The target is the arsenical resistance operon trans-acting repressor ArsD from Escherichia coli.

Target sequence: MKMLTVFDPAMCCSTGVCGSDVDQVLVNFSADVQWLKGRGVQIERYNLAHEPMSFVENEKAKAFLEASGAEGLPLLLLDGETVMAGRYPKRAELARWFGIPLEKVGLASTSCCGGKTSCC

Starting nanobody, numbered sequentially along the chain: EVQLVESGGGLVQAGGSLRLSCAASGFISVIIWDGWYRQAPGKQRVVVASIEGNGRKAYPDSVKGRFTISRDNAKNTVYLQMNSLKPEDTAVYYCAKLYVPGGSLSNHWGQGTQVTVSS

All structures and outcomes here are computed predictions, without experimental confirmation.

## Round 1: E52V/L98F/N107V

With E52V/L98F/N107V, the complex is predicted to form far less readily. In the starting binder, Glu52 rests on target Ala70, Leu98 on target Leu48, and Asn107 on target Pro52 and Met53. The variant has no reliable pose, so no single mutation can be blamed. The start remains the baseline.

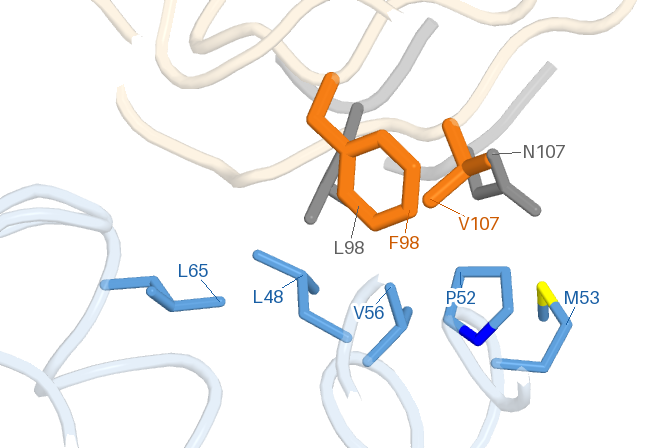
L98F and N107V near target Leu48, Pro52, Met53, Val56 and Leu65, with old side chains gray, new ones orange and target residues blue. Each close-up shows one of several predicted models, with close polar atoms joined by dashes; some don't hold up in repeat predictions, and the text doesn't count them.

## Round 2: I32Q/N107T

Applied to the baseline, I32Q/N107T strongly disfavors predicted binding and is dropped. Binder Ile32 normally lies against target Leu65, a hydrophobic pairing that a polar glutamine may spoil. However, the residue facing target Pro52 and Met53 changes too, and the new pose is too uncertain to interpret.

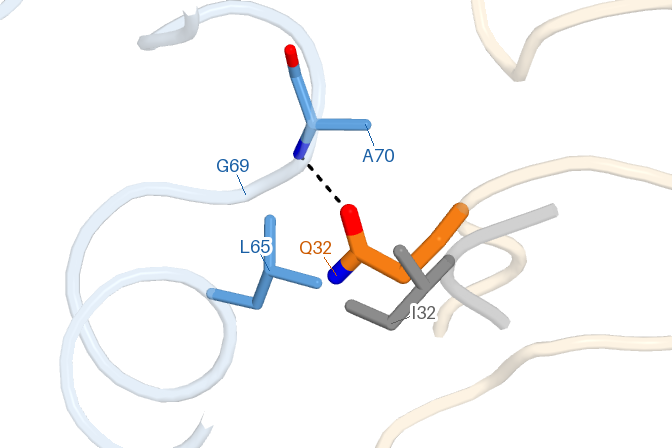
I32Q beside target Leu65, Gly69 and Ala70.

## Round 3: I32F/A58M/L105H

Taken as a set, I32F/A58M/L105H appears to disfavor modelled binding severely, so the baseline stays. Binder Leu105 had nestled among target Val56, Lys62, Leu65 and Glu66, with a backbone hydrogen bond to Glu66. A polar histidine ring may fit poorly there. Added bulk could also matter where binder Ile32 meets target Leu65, or where binder Ala58 grazes target Ala10 and Met11. No dependable pose emerges to settle it.

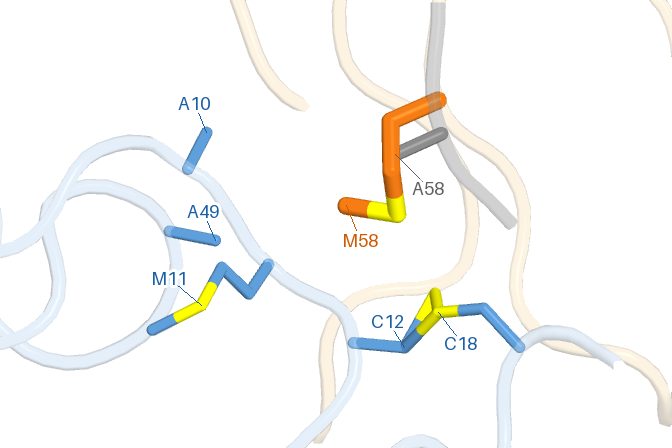
A58M near target Ala10, Met11, Cys12, Cys18 and Ala49.

## Round 4: S104T/N107L

For S104T/N107L, the predicted consequence is a gain in complex formation. Binder Ser104 only brushed target Lys62 and Glu66, whereas Thr104 hydrogen-bonds to that glutamate. Binder Leu107 covers target Pro52 and Met53 as asparagine did, but its hydrocarbon side chain plausibly suits these nonpolar neighbors better. Either mutation could be responsible, and both enter the baseline.

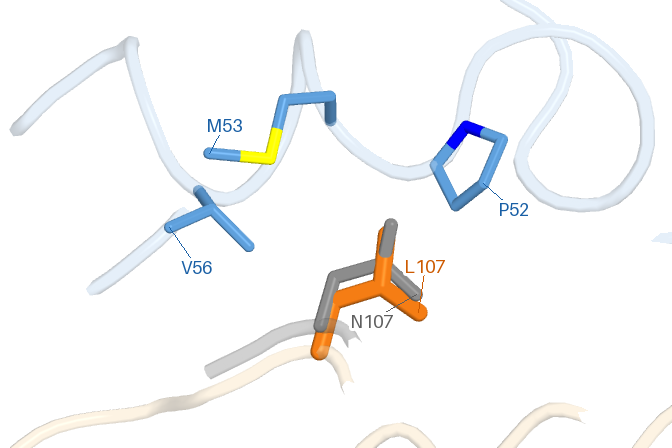
N107L beside target Pro52, Met53 and Val56.

## Round 5: N54D/R56V

If the binder takes on N54D/R56V, the complex is expected to form less readily. Binder Asp54 puts a negative charge near target Glu71, where asparagine was neutral, so repulsion is a likely cost. Binder Val56 sits more firmly on target Met11 than arginine did, but binder Thr104 loses its hydrogen bond and Trp33 loses contact with target Ala49. Neither mutation is kept.

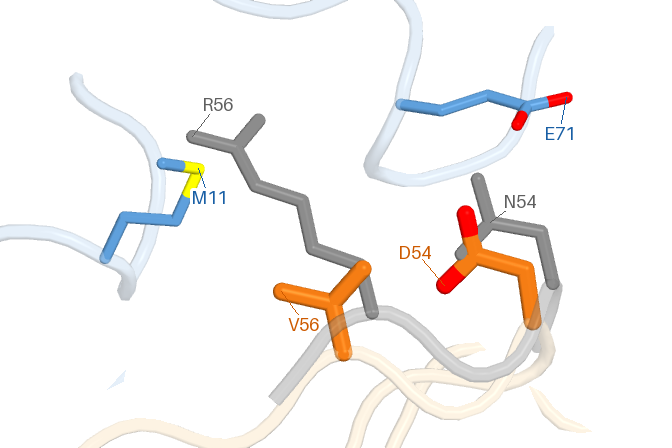
R56V and N54D with target Met11 and Glu71.

## Round 6: W33F/T104K/L107I

Added to the baseline, W33F/T104K/L107I favors predicted binding, and all three carry forward. Binder Phe33 keeps tryptophan's contacts with target Leu48 and Ala49 and adds Pro52, so the smaller ring may settle in better. Binder Val100 also gains contact with target Glu66. The gain comes despite binder Lys104 giving up the hydrogen bond to that glutamate, Ile107 leaving target Met53, and Glu52 leaving target Ala70.

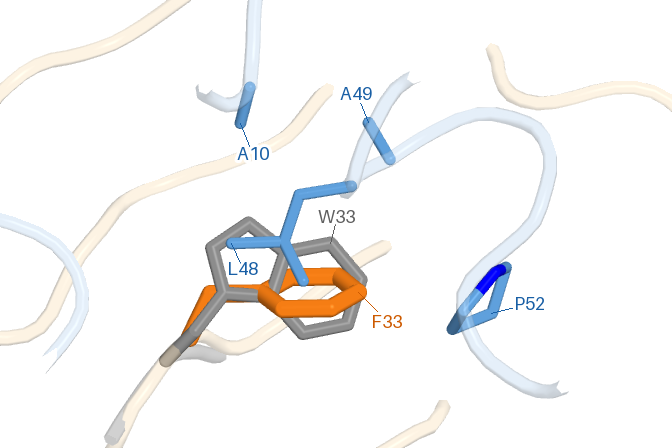
W33F among target Ala10, Leu48, Ala49 and Pro52.

## Round 7: E52L/N54S/A58N

As a group, E52L/N54S/A58N appears binding-neutral in the prediction and is not adopted. Binder Glu52 had been hydrogen-bonding to the backbone of target Ala10, which a leucine side chain cannot do. Binder Asn58 now bonds to that backbone, perhaps compensating, and keeps alanine's contact with target Met11. Binder Ser54 hydrogen-bonds to target Glu71, which asparagine simply leaned against.

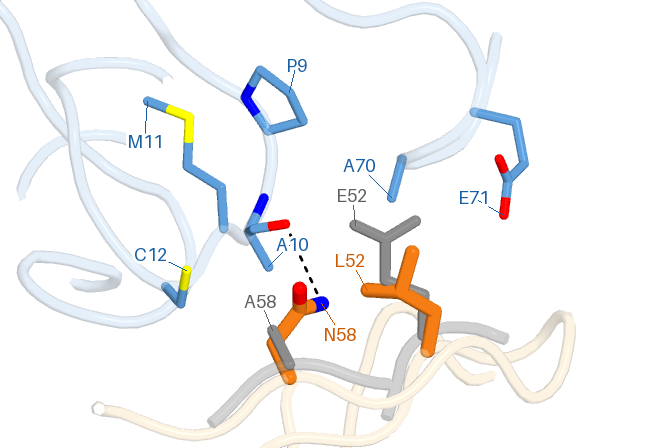
A58N and E52L near target Pro9, Ala10, Met11, Cys12, Ala70 and Glu71.

## Round 8: E52F/L105R/I107K

The computed result of E52F/L105R/I107K is a large loss in complex formation, leaving the baseline in place. Binder Leu105 and Ile107 had covered largely nonpolar surface around target Pro52, Val56 and Leu65, where burying charges would probably be costly. Binder Phe52 also lacks the carboxylate that bonded to target Ala10. This is inference, since the variant cannot be placed with confidence.

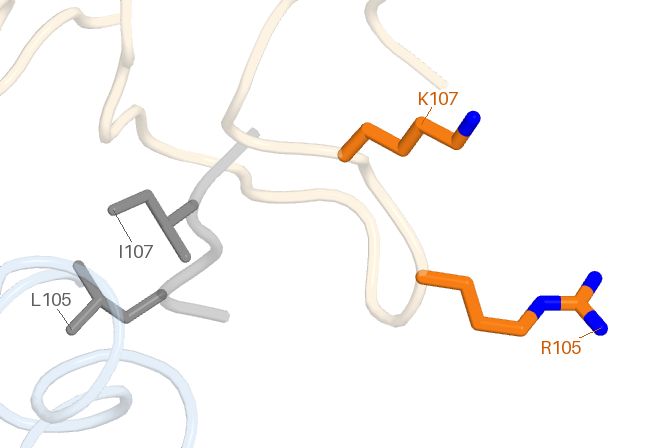
L105R and I107K with the old binder overlaid on the new pose, and no target residue near enough to draw.

## Round 9: Y59M/L105M

With Y59M/L105M, the complex is predicted to form about as readily. Binder Met105 reproduces leucine's contacts with target Val56, Lys62, Leu65 and Glu66, backbone hydrogen bond included, suggesting that another flexible hydrophobe can serve here. Binder position 59 only skims target Cys12 either way. The baseline is unchanged.

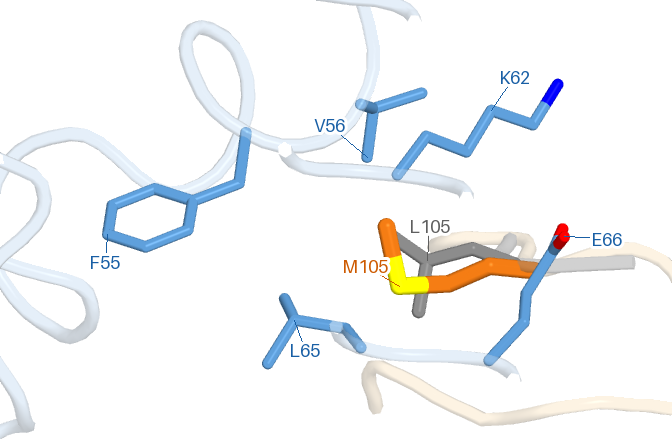
L105M among target Phe55, Val56, Lys62, Leu65 and Glu66.

## Round 10: V30R/F33L/K104T

Applied to the baseline, V30R/F33L/K104T favors modelled binding. Binder Val30 had no stable contact, but the longer arginine reaches the backbone of target Glu66 and donates a hydrogen bond. Binder Leu33 holds target Leu48 and Ala49 while releasing Pro52, and binder Ile107 regains target Met53. The restored Thr104, like lysine, only grazes target Lys62 and Glu66. The arginine's bond is a plausible contributor, though not isolated, and all three mutations join the baseline.

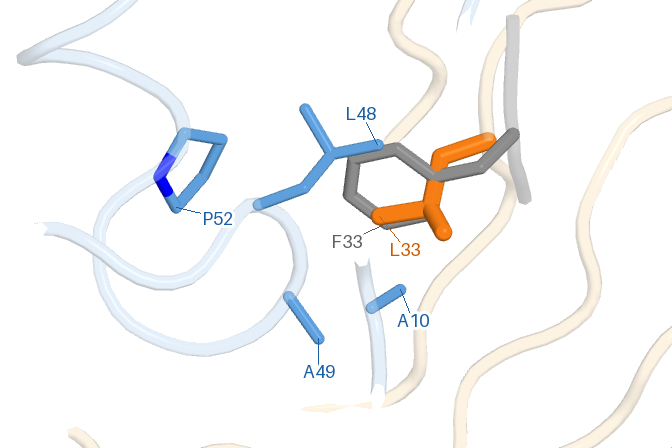
F33L with target Ala10, Leu48, Ala49 and Pro52.

## Round 11: A58W/G103L/I107M

Taken together, A58W/G103L/I107M appears to disfavor predicted binding slightly and is set aside. Binder Trp58 extends alanine's contact with target Met11 to His50, while binder Leu103 stays marginal to target Glu66. Binder Met107 keeps target Pro52 and Met53 but misses Val56, which isoleucine reached. Binder Glu52 and Leu98 also lose their packing, so the losses may just outweigh the gains.

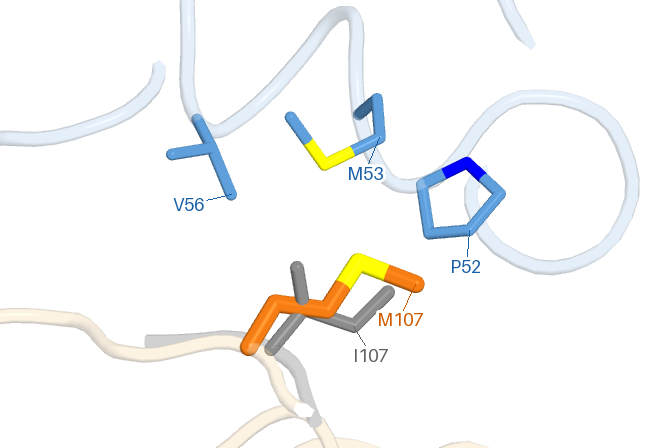
I107M beside target Pro52, Met53 and Val56.

## Round 12: V100H/G103D/T104K

V100H/G103D/T104K brings a predicted loss in complex formation and is discarded. Binder His100 lies against target Glu66 as valine did, and binder positions 103 and 104 remain peripheral. The clearer changes are indirect: binder Arg30 loses its hydrogen bond and Leu98 leaves target Leu48. Aspartate near target Glu66 might also be repelled, though their contact is faint.

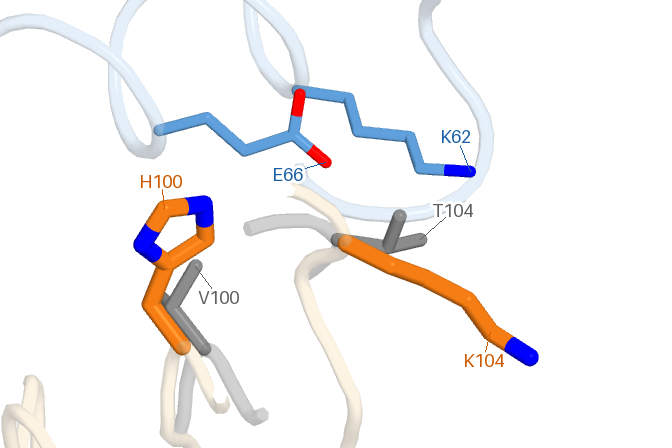
V100H and T104K near target Lys62 and Glu66.

## Round 13: N54S/K57T/V100T

If the binder carries N54S/K57T/V100T, the complex is expected to form about as readily, so the baseline stands. Binder Thr100, similar in shape to valine, keeps its contact with target Glu66, and binder position 57 stays off the interface. Binder Ser54 drops asparagine's hydrogen bond to target Glu71, possibly offset by a new one from binder Arg56 to the backbone of target Ala10.

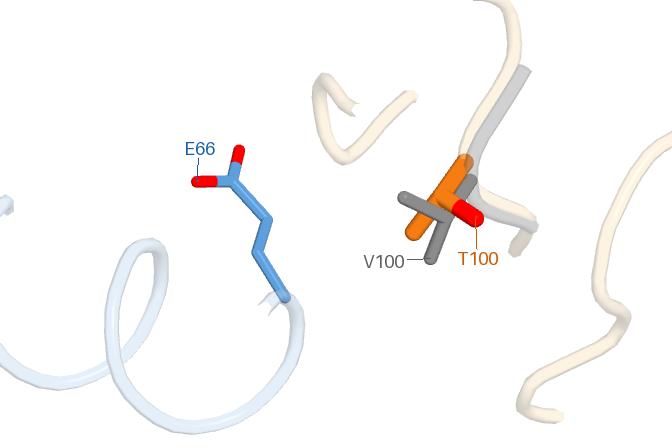
V100T beside target Glu66.

## Round 14: L33N/G103A

On the baseline, L33N/G103A is computed to be roughly binding-neutral and is not retained. Binder Asn33 keeps target Leu48 but loses Ala49, and binder Ala103, like glycine, hardly meets target Glu66. Other binder residues may take up the slack: Ile32 now reaches target Leu48, Tyr37 target Pro52, and Ser50 target Ala49.

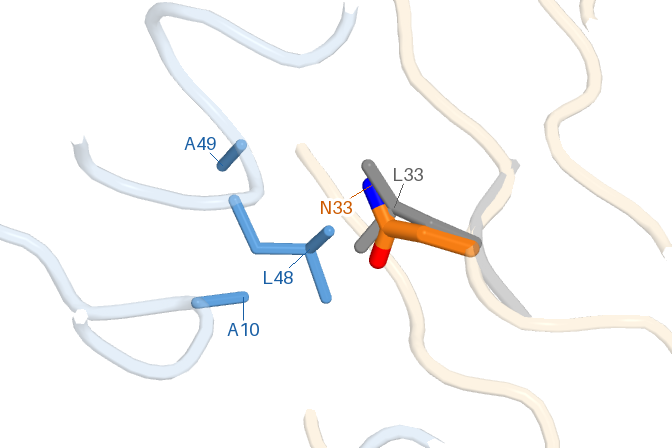
L33N with target Ala10, Leu48 and Ala49.

## Round 15: S50W/L105I/I107Y

As a set, S50W/L105I/I107Y appears to disfavor modelled binding, and the baseline holds. Where binder Ser50 made only glancing contact, tryptophan spreads over target Ala10, Met11, Cys12 and Ala49. It may crowd its neighbors, since binder Leu33 and Val47 both lose target Ala49, and Leu33 also loses target Leu48. Binder Ile105 preserves leucine's contacts, but Tyr107 gives up target Val56.

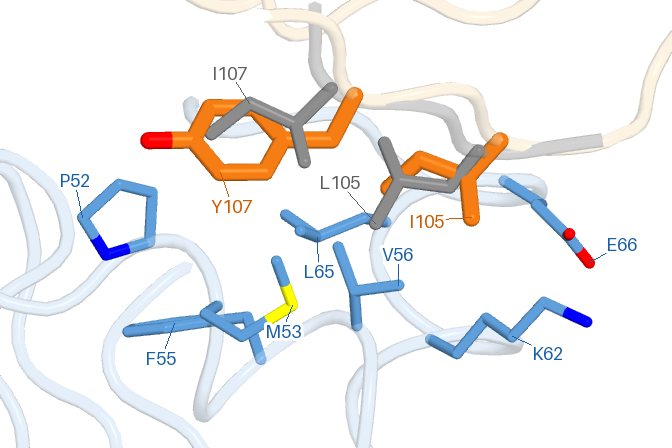
L105I and I107Y among target Pro52, Met53, Phe55, Val56, Lys62, Leu65 and Glu66.

## What ArsD wants from a binder

The best design is the round 10 variant, which differs from the start by V30R/W33L/S104T/N107I. It has a confidently modelled interface and is predicted to bind far better.

Final sequence: EVQLVESGGGLVQAGGSLRLSCAASGFISRIILDGWYRQAPGKQRVVVASIEGNGRKAYPDSVKGRFTISRDNAKNTVYLQMNSLKPEDTAVYYCAKLYVPGGTLSIHWGQGTQVTVSS

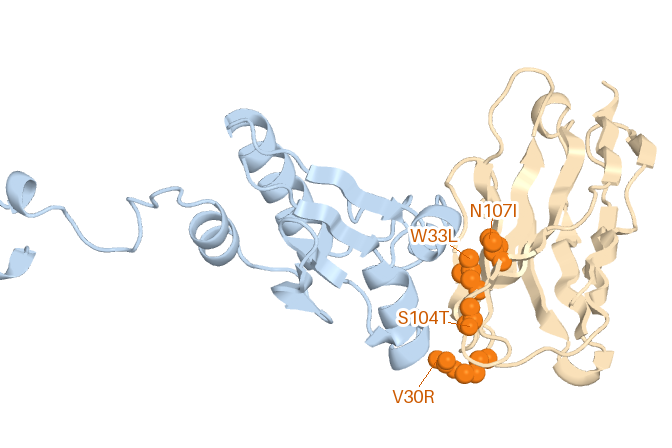
The whole final complex, with the target pale blue, the binder pale orange and side chains that differ from the start as orange spheres.

The predictions favor a hydrophobic center built on CDR3. Binder position 105 suits leucine or methionine against target Val56, Lys62, Leu65 and Glu66, and position 107 suits isoleucine or leucine over target Pro52 and Met53. Binder Leu98 and a medium-sized residue at 33 cover target Leu48, while framework Tyr37 and Val47 hold target Ala49.

Around that center, the favored design hydrogen-bonds from binder Arg30 to the backbone of target Glu66, from Asn54 to target Glu71, and from Lys64 to the backbone of target Cys18. Serine at binder position 54 and threonine at 100 appear tolerated.

The predictions argue against charged residues at binder positions 105 and 107, histidine at 105, an acid facing target Glu71, and bulk at binder position 50 that costs existing contacts. Every mutation was tested alongside others, so each of these preferences remains an inference.